User: This nanobody is designed against an MpsC domain-containing protein from Pleurocapsales. How does it sit on its target?

Target: MAQNLPTSGQLERNLSQSIQKLYRQELEHSPSKVTCQLFGNQLAIVIEDALTAVEKTLANTEEDSKTVKQLNGAINEAIESKLKTLIEEILAVDVHDILFDSTLKTNRTGAIVTLAQPPQVRNPESIPKNKNGKSNK

Starting nanobody: EVQLQESGGGLVQAGGSLRLSCAASGSPFQMPAEGWYRQAPGKQREVVAVIFSGGIRVYVDSVKGRFTISRDNAKNTVYLQMNSLKPEDTAVYYCNVSGFRRVFGGEWGKGTLVTVSS

The two are predicted to dock like this:
Amino acid sequence: MAQNLPTSGQLERNLSQSIQKLYRQELEHSPSKVTCQLFGNQLAIVIEDALTAVEKTLANTEEDSKTVKQLNGAINEAIESKLKTLIEEILAVDVHDILFDSTLKTNRTGAIVTLAQPPQVRNPESIPKNKNGKSNK
Amino acid sequence: EVQLQESGGGLVQAGGSLRLSCAASGSPFQMPAEGWYRQAPGKQREVVAVIFSGGIRVYVDSVKGRFTISRDNAKNTVYLQMNSLKPEDTAVYYCNVSGFRRVFGGEWGKGTLVTVSS
């Protein structure tokens, strides 16, 4: 029976809260906002105020941001495997691919996650469809 | 108040190894992040490695695979193991802990000099 399944909104809220917790626990930093949106078999994640204190300090004192960009990339690479595990646990589906990057000037990290299949929810019509999806509406 | 002391620098031939130490005193070792930085003469200061309290370790590309950052909480000490040293690693090395002594907005400490000869 599908009645015991979460809604897509419940999954999205759980992801947002769990990603904030992941950043706090692993990187000693709490982003100001995490937004998660399912669409088709994909997940969009936006993390506002994602830079750690170390990255912010370097960005304020480095006129050439090459080193700050390298550090940001290394942090993102290290957190990505933990993020993959977290998403798979919460959505109960395998992650096929993650595109994950940051904009240092606006202090924002984004990800597009491709899932092996859409997560099971009791309100599947609420998930926006990709162009290969079918609908009887 | 936390005070940090870098040590372990010296003169070493290319291909050699050094272990730098950063000893913390004055407060419990509960800092969220600790890092090593370096500055060669006439160049901008750069981050080398950072260790977060959750165990994540990050490195800049130029040292990845050669340097290892680690922490010994019993000794309140952070280490930088530097292997396969190259002349371009020559710099004064500094440590920093989160809790923000004024690493980037004030005077740096003395650091520890690493010189790698060819």
């Amino acid at each position: 029976m599908a009645q015991n399944l979460p809604t897509s909104g419940q999954l999205e809220r759980n992801l947002s809260q769990s990603i904030q917790k992941l950043y706090r626990q692993e990187l000693e930093h709490s982003p100001s906002k995490v937004t998660c949106q399912l669409f088709g078999n994909q997940l969009a994640i936006v993390i506002e105020d994602a830079l750690t204190a170390v990255e912010k300090t370097l960005a304020n004192t480095e006129e050439d941001s090459k080193t700050v960009k390298q550090l940001n990339g290394a942090i993102n690479e290290a957190i990505e495997s933990k993020l993959k595990t977290l998403i798979e646990e919460i959505l109960a589906v395998d992650v096929h691919d993650i595109l994950f990057d940051s904009t240092l000037k606006t202090n924002r990290t984004g990800a597009i996650v491709t899932l092996a299949q859409p997560p099971q929810v009791r309100n599947p019509e609420s998930i926006p469809k990709n162009k290969n999806g079918k609908s009887n509406k | 108040e936390v005070q940090l002391q870098e040590s372990g620098g010296g003169l070493v031939q290319a291909g050699g190894s050094l272990r730098l130490s950063c000893a913390a005193s004055g407060s419990p070792f509960q800092m969220p992040a600790e890092g090593w930085y370096r500055q060669a003469p006439g160049k901008q200061r750069e981050v080398v490695a950072v260790i977060f309290s959750g165990g994540i370790r990050v490195y800049v590309d130029s040292v990845k695979g050669r340097f290892t950052i680690s922490r010994d909480n019993a000794k309140n000490t952070v280490y930088l193991q530097m292997n396969s040293l190259k002349p371009e690693d020559t710099a004064v090395y500094y440590c920093n802990v989160s809790g923000f002594r004024r690493v980037f907005g004030g005077e740096w400490g003395k650091g520890t000099l690493v010189t790698v000869s060819s």

Reply: It lies against a mostly helical surface. Numbering each chain sequentially, CDR2 residues F52, I56 and V58 cover a patch that includes target L27, I75 and A78, while binder S53 hydrogen-bonds to target E28. Framework Y37 and V47 meet target L58, and binder K64 forms a salt bridge with target E77. All structures and binding effects here come from computation, not measurement.

User: What do G54S, I56L and G106S do to the nanobody?

Reply: In CDR2, G54 grazes target Q25, E26 and E28, and I56 rests on target E26, A78 and K82. In CDR3, G106 has no steady contact. The mutant ranks better and becomes the reference, the design that further substitutions build on. S54 hydrogen-bonds to the backbone of target E26, while L56 touches its patch only lightly. The new bond may explain the gain, though its effect is not isolated.

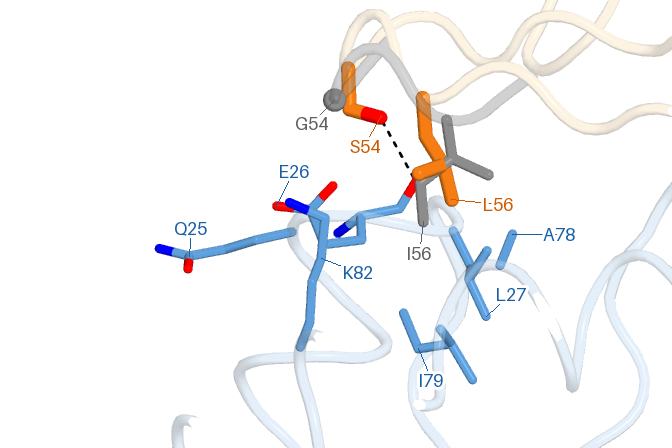
I56L and G54S near target E26, A78 and K82, with old side chains gray, new ones orange and target residues blue. In every panel, a dashed line is a polar contact in that particular model; the text counts only contacts that most of the models share.

User: What about F52Y, L56Y and Y59R?

Reply: F52 nestles among target L27, E28, T52, V54 and I75. L56 skims target E26, L27, A78 and K82, and Y59, also in CDR2, brushes target A74. Computed binding goes down sharply, so the reference stays. Y56 gains packing and a hydrogen bond, but Y52 keeps only target L27 and V54. Its hydroxyl may suit this largely nonpolar site poorly.

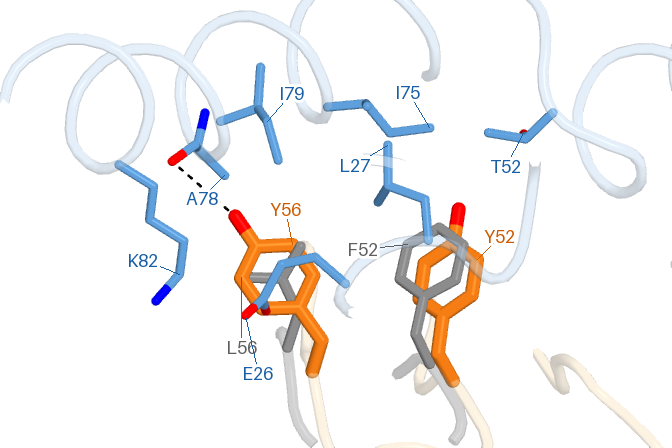
F52Y and L56Y near target L27, I75 and A78.

User: And L56Y with G99D and S106V?

Reply: L56 has those same light contacts. In CDR3, G99 grazes target T57 and S106 has no steady partner. This mutant badly underperforms in silico and is dropped. It has no reliable pose, so contacts cannot say whether tyrosine's bulk, the new charge or the valine is responsible.

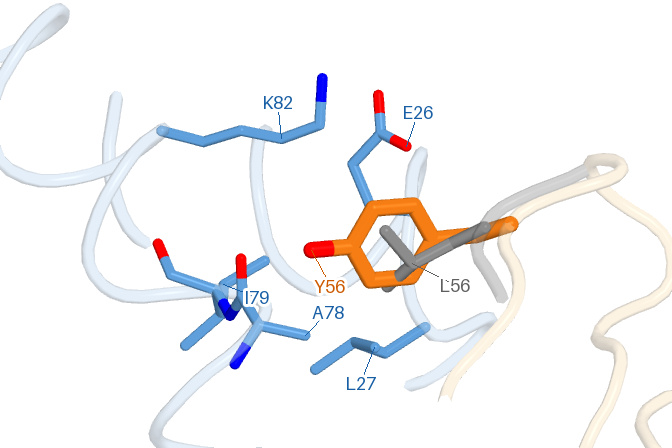
L56Y near target E26, A78 and K82.

User: How do R57K, S98V and G99S fare?

Reply: R57 in CDR2 brushes target A78, S98 in CDR3 rests on target V54, and G99 skims target T57. The combination is predicted to be neutral and is not kept. V98 spreads across target A53, V54 and T57, but binder S53 loses its backbone hydrogen bond to target E28, and framework W108 leaves target L58. The gains and losses may cancel.

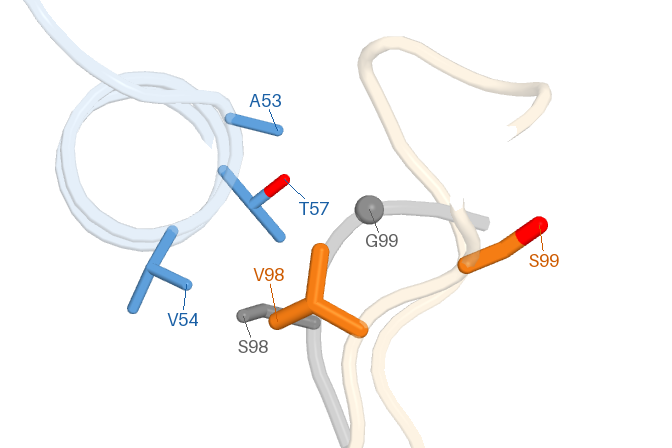
S98V and G99S beside target A53, V54 and T57.

User: What happens with V50I, S53W and L56W?

Reply: In CDR2, V50 lies against target L71, S53 hydrogen-bonds to target E28, and L56 skims the patch around target A78. The set is predicted to be strongly deleterious, leaving the reference unchanged. No dependable pose emerges. Tryptophan cannot reproduce serine's compact hydrogen bonding, and two large rings might crowd CDR2.

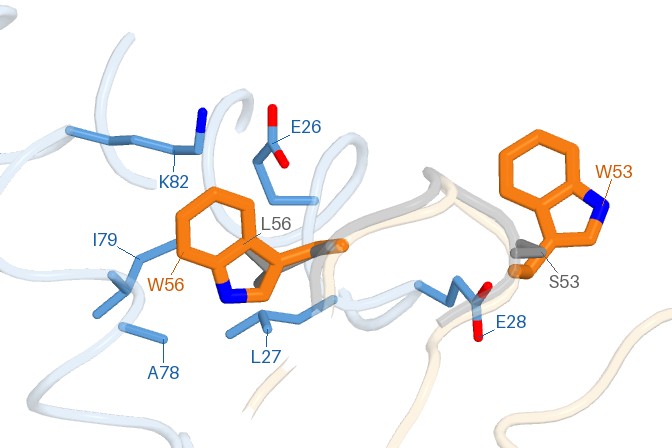
L56W and S53W, overlaid on the reference pose, near target E26, E28 and A78.

User: What about V50I, F52P and S98A?

Reply: V50 meets target L71, F52 sits between target L27 and I75, and S98 touches target V54. The mutant ranks far worse and is discarded. Its placement is uncertain, but proline removes both an aromatic ring and a backbone hydrogen-bond donor, which could unsettle CDR2.

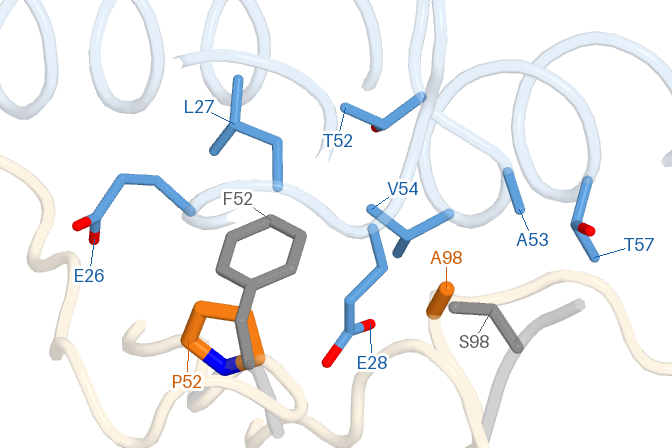
F52P and S98A, overlaid on the reference pose, near target L27, T52 and V54.

User: And F52V, L56Y and R101V?

Reply: F52 and L56 both border target L27, while R101 in CDR3 grazes target N60. Computed binding drops steeply, and the reference holds. Without a trustworthy pose, one can only infer that valine may be too short to replace the ring, or tyrosine too large at 56.

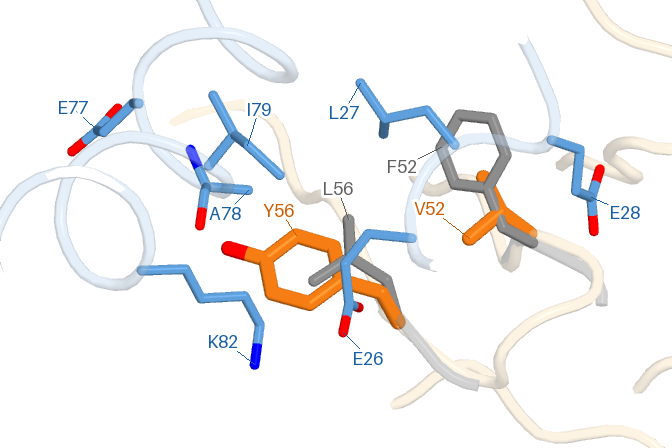
F52V and L56Y, overlaid on the reference pose, near target L27, A78 and K82.

User: What do P32V, F100Q and F104P do?

Reply: P32 in CDR1 just reaches target E28, and neither CDR3 phenylalanine has a steady contact. Together they are predicted to be beneficial, making this the new reference. V32 now packs against target E28 and Q100 brushes it, although binder F52 loses that contact and framework Q44 leaves target D64. Closer CDR1 packing or a reshaped CDR3 may help, but these mixed changes do not settle the cause.

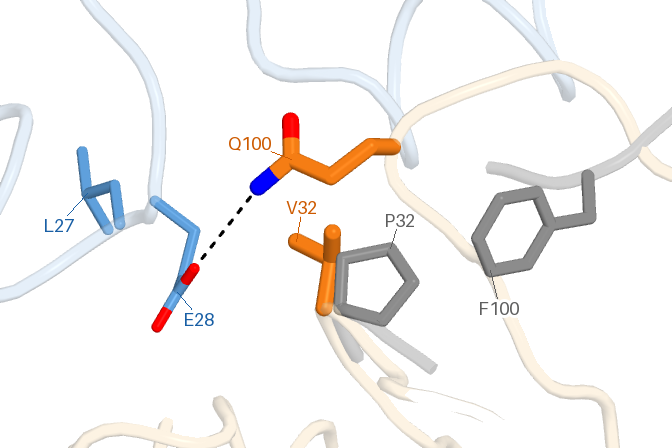
P32V and F100Q beside target L27 and E28.

User: From there, what about V32I and L56P?

Reply: V32 rests on target E28, and L56 lightly spans target E26, L27, A78 and K82. The pair is predicted to be very harmful and is not adopted. I32 keeps its contact, while P56 holds only target E26. Binder S54 gains hydrogen bonds, but S53 loses its packing against target E28. Proline plausibly distorts CDR2 and gives up leucine's reach.

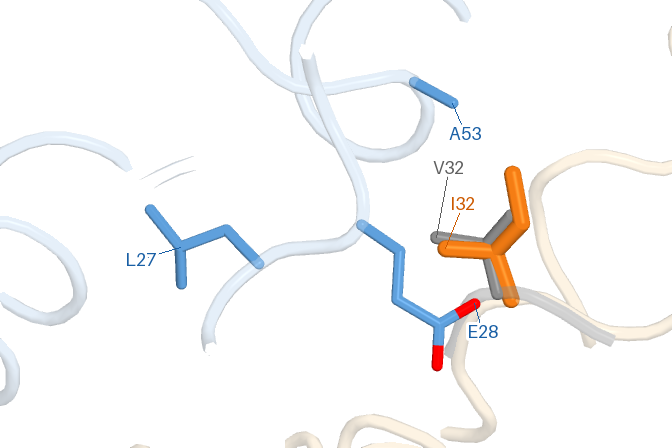
V32I near target L27, E28 and A53.

User: How about L56N with S98N?

Reply: L56 skims that same patch, and S98 lies against target V54. This mutant ranks much worse, so the reference stands. N56 hydrogen-bonds to the backbone of target E26, and N98 to target T57. Polar groups must shed water to form such bonds, and these may not repay that cost.

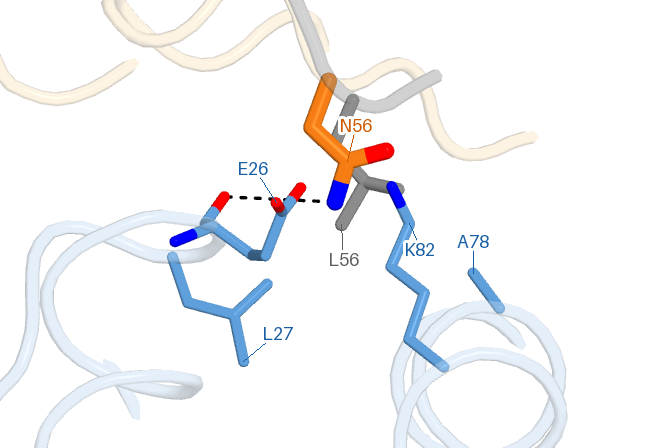
L56N near target E26, L27, A78 and K82.

User: What comes of R57Y, V58T and Y59L?

Reply: V58 sits against target A74 and I75, while R57 and Y59 graze target A78 and A74, respectively. The mutant underperforms by a wide margin in silico and is set aside. T58 hydrogen-bonds to the backbone of target A74 but loses target I75, and L59 has no steady contact. Threonine resembles valine in shape, so added polarity at a hydrophobic spot is one suspect.

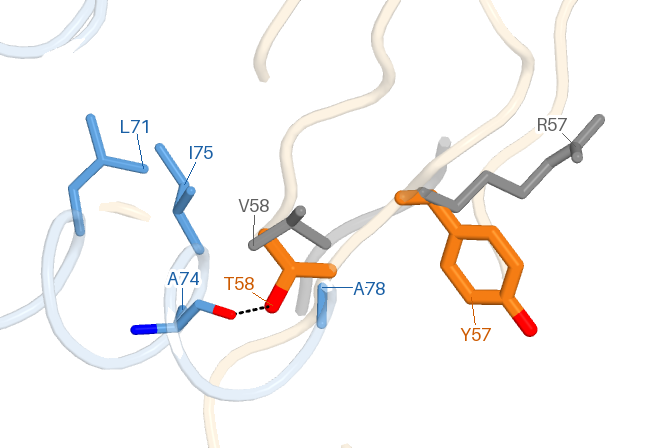
V58T and R57Y near target A74, I75 and A78.

User: And L56S, Y59F and G99R?

Reply: All three touch lightly: L56 around target E26 and A78, Y59 at target A74, and G99 now at target A53. Computed binding goes down, and the reference is retained. S56 hydrogen-bonds to target E26, the other two keep their faint contacts, and binder V50 leaves target L71. Again, a polar contact seems a poor exchange for leucine.

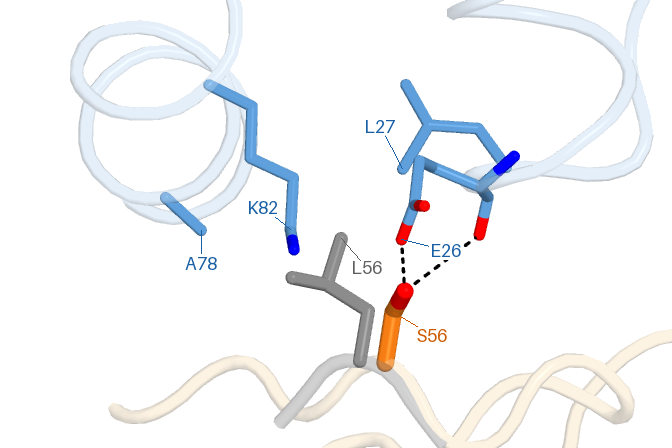
L56S near target E26, L27, A78 and K82.

User: What about F52M, S54D and L56I?

Reply: F52 contacts target L27, T52, V54 and I75, S54 bonds to the backbone of target E26, and L56 brushes that same residue. The trio is predicted to be highly deleterious and is not carried forward. There is no reliable pose to inspect, but aspartate near target E26 and E28 could be repelled, and methionine lacks the ring's flat surface.

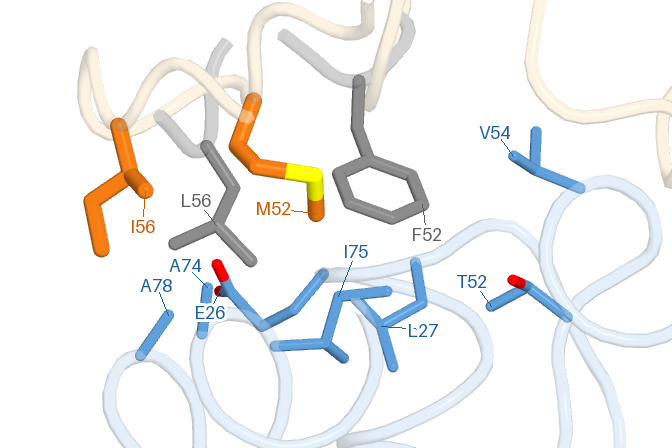
F52M and L56I near target L27, V54, I75 and A78.

User: How do S54N, L56Y and R102F compare?

Reply: S54 bonds to target E26, L56 skims the patch beside it, and R102 in CDR3 has no steady partner. The mutant ranks far below the reference, which stays. It cannot be placed with confidence, so contacts offer no explanation. Every mutant containing Y56 fares poorly, which casts suspicion on tyrosine without isolating it.

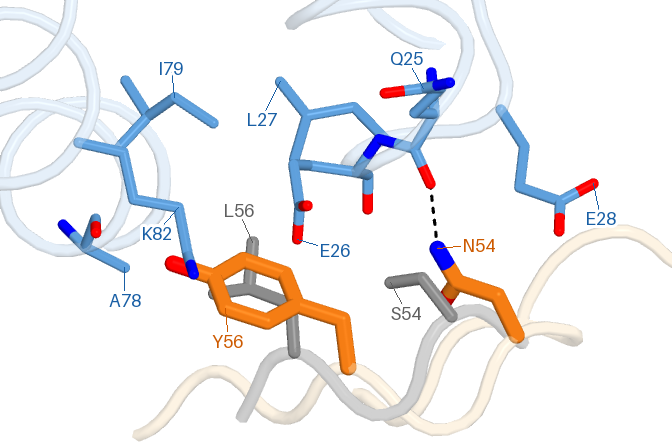
L56Y and S54N near target E26, E28 and A78.

User: What about F52W and L56V?

Reply: F52 lies among target L27, T52, V54 and I75, and L56 reaches lightly from target E26 to K82. These substitutions are predicted to be very harmful, and neither is kept. W52 bonds to the backbone of target L27 but loses target T52, while V56 meets only target E26. The larger ring may shift CDR2, and valine may be too short.

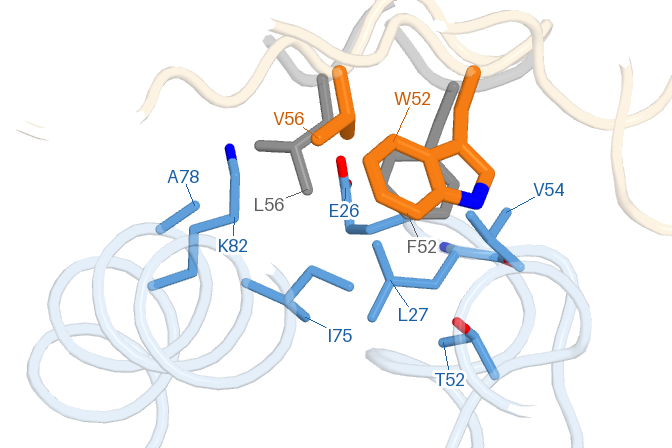
F52W and L56V near target E26, L27, T52 and I75.

User: And R57E with G105Y?

Reply: R57 brushes target A78, and G105 in CDR3 has no steady contact. This mutant outperforms the reference in silico and replaces it. E57 still only grazes target A78, and Y105 just reaches target T57. Elsewhere, framework R45 gains a salt bridge with target D64, and binder P104 settles against target A53 and K56. The benefit may therefore be indirect, and neither substitution can be credited alone.

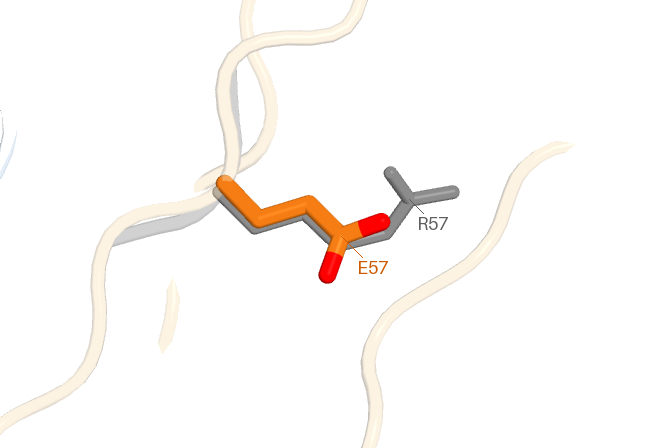
R57E, with no target residue close enough to be drawn.

User: Which design is best overall?

Reply: That latest reference, which ranks far better than the start and has a confidently predicted interface. It carries P32V, G54S, I56L, R57E, F100Q, F104P, G105Y and G106S.

Final nanobody: EVQLQESGGGLVQAGGSLRLSCAASGSPFQMVAEGWYRQAPGKQREVVAVIFSSGLEVYVDSVKGRFTISRDNAKNTVYLQMNSLKPEDTAVYYCNVSGQRRVPYSEWGKGTLVTVSS

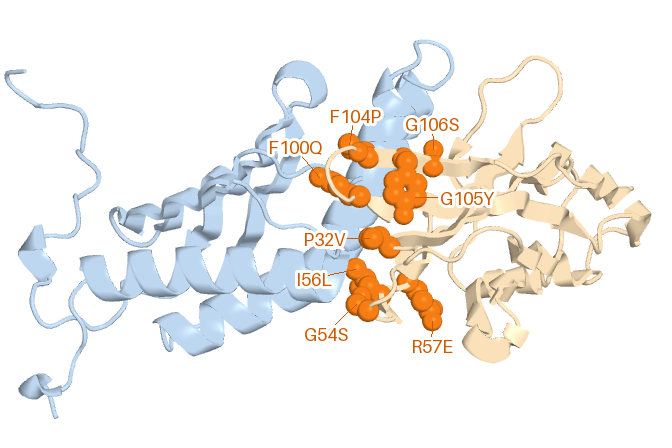
The whole final complex, with the target pale blue, the binder pale orange and side chains that differ from the start as orange spheres.

User: So what does this target want from a binder?

Reply: The predictions favor a hydrophobic CDR2 core: phenylalanine at 52 against target L27 and I75, valines at 50 and 58 along the helix bearing target L71 and A74, and leucine at 56, despite its light contacts. Beside that core, they favor small serines at 53 and 54 that hydrogen-bond to target E28 and E26.

Binder V32, S98 and P104 add packing, and S106 bonds to target T57. The framework contributes too, with aromatic Y37 and W108 on target L58, and positive R45 and K64 pairing with target D64 and E77.

Because the substitutions come in groups, lessons about single positions remain inferences. Still, the predictions argue against replacing binder F52, putting aromatic, polar or proline residues at 56, or adding bulk at 53, negative charge at 54 or polarity at 58. They favor preserving the nonpolar fit over trading it for extra hydrogen bonds.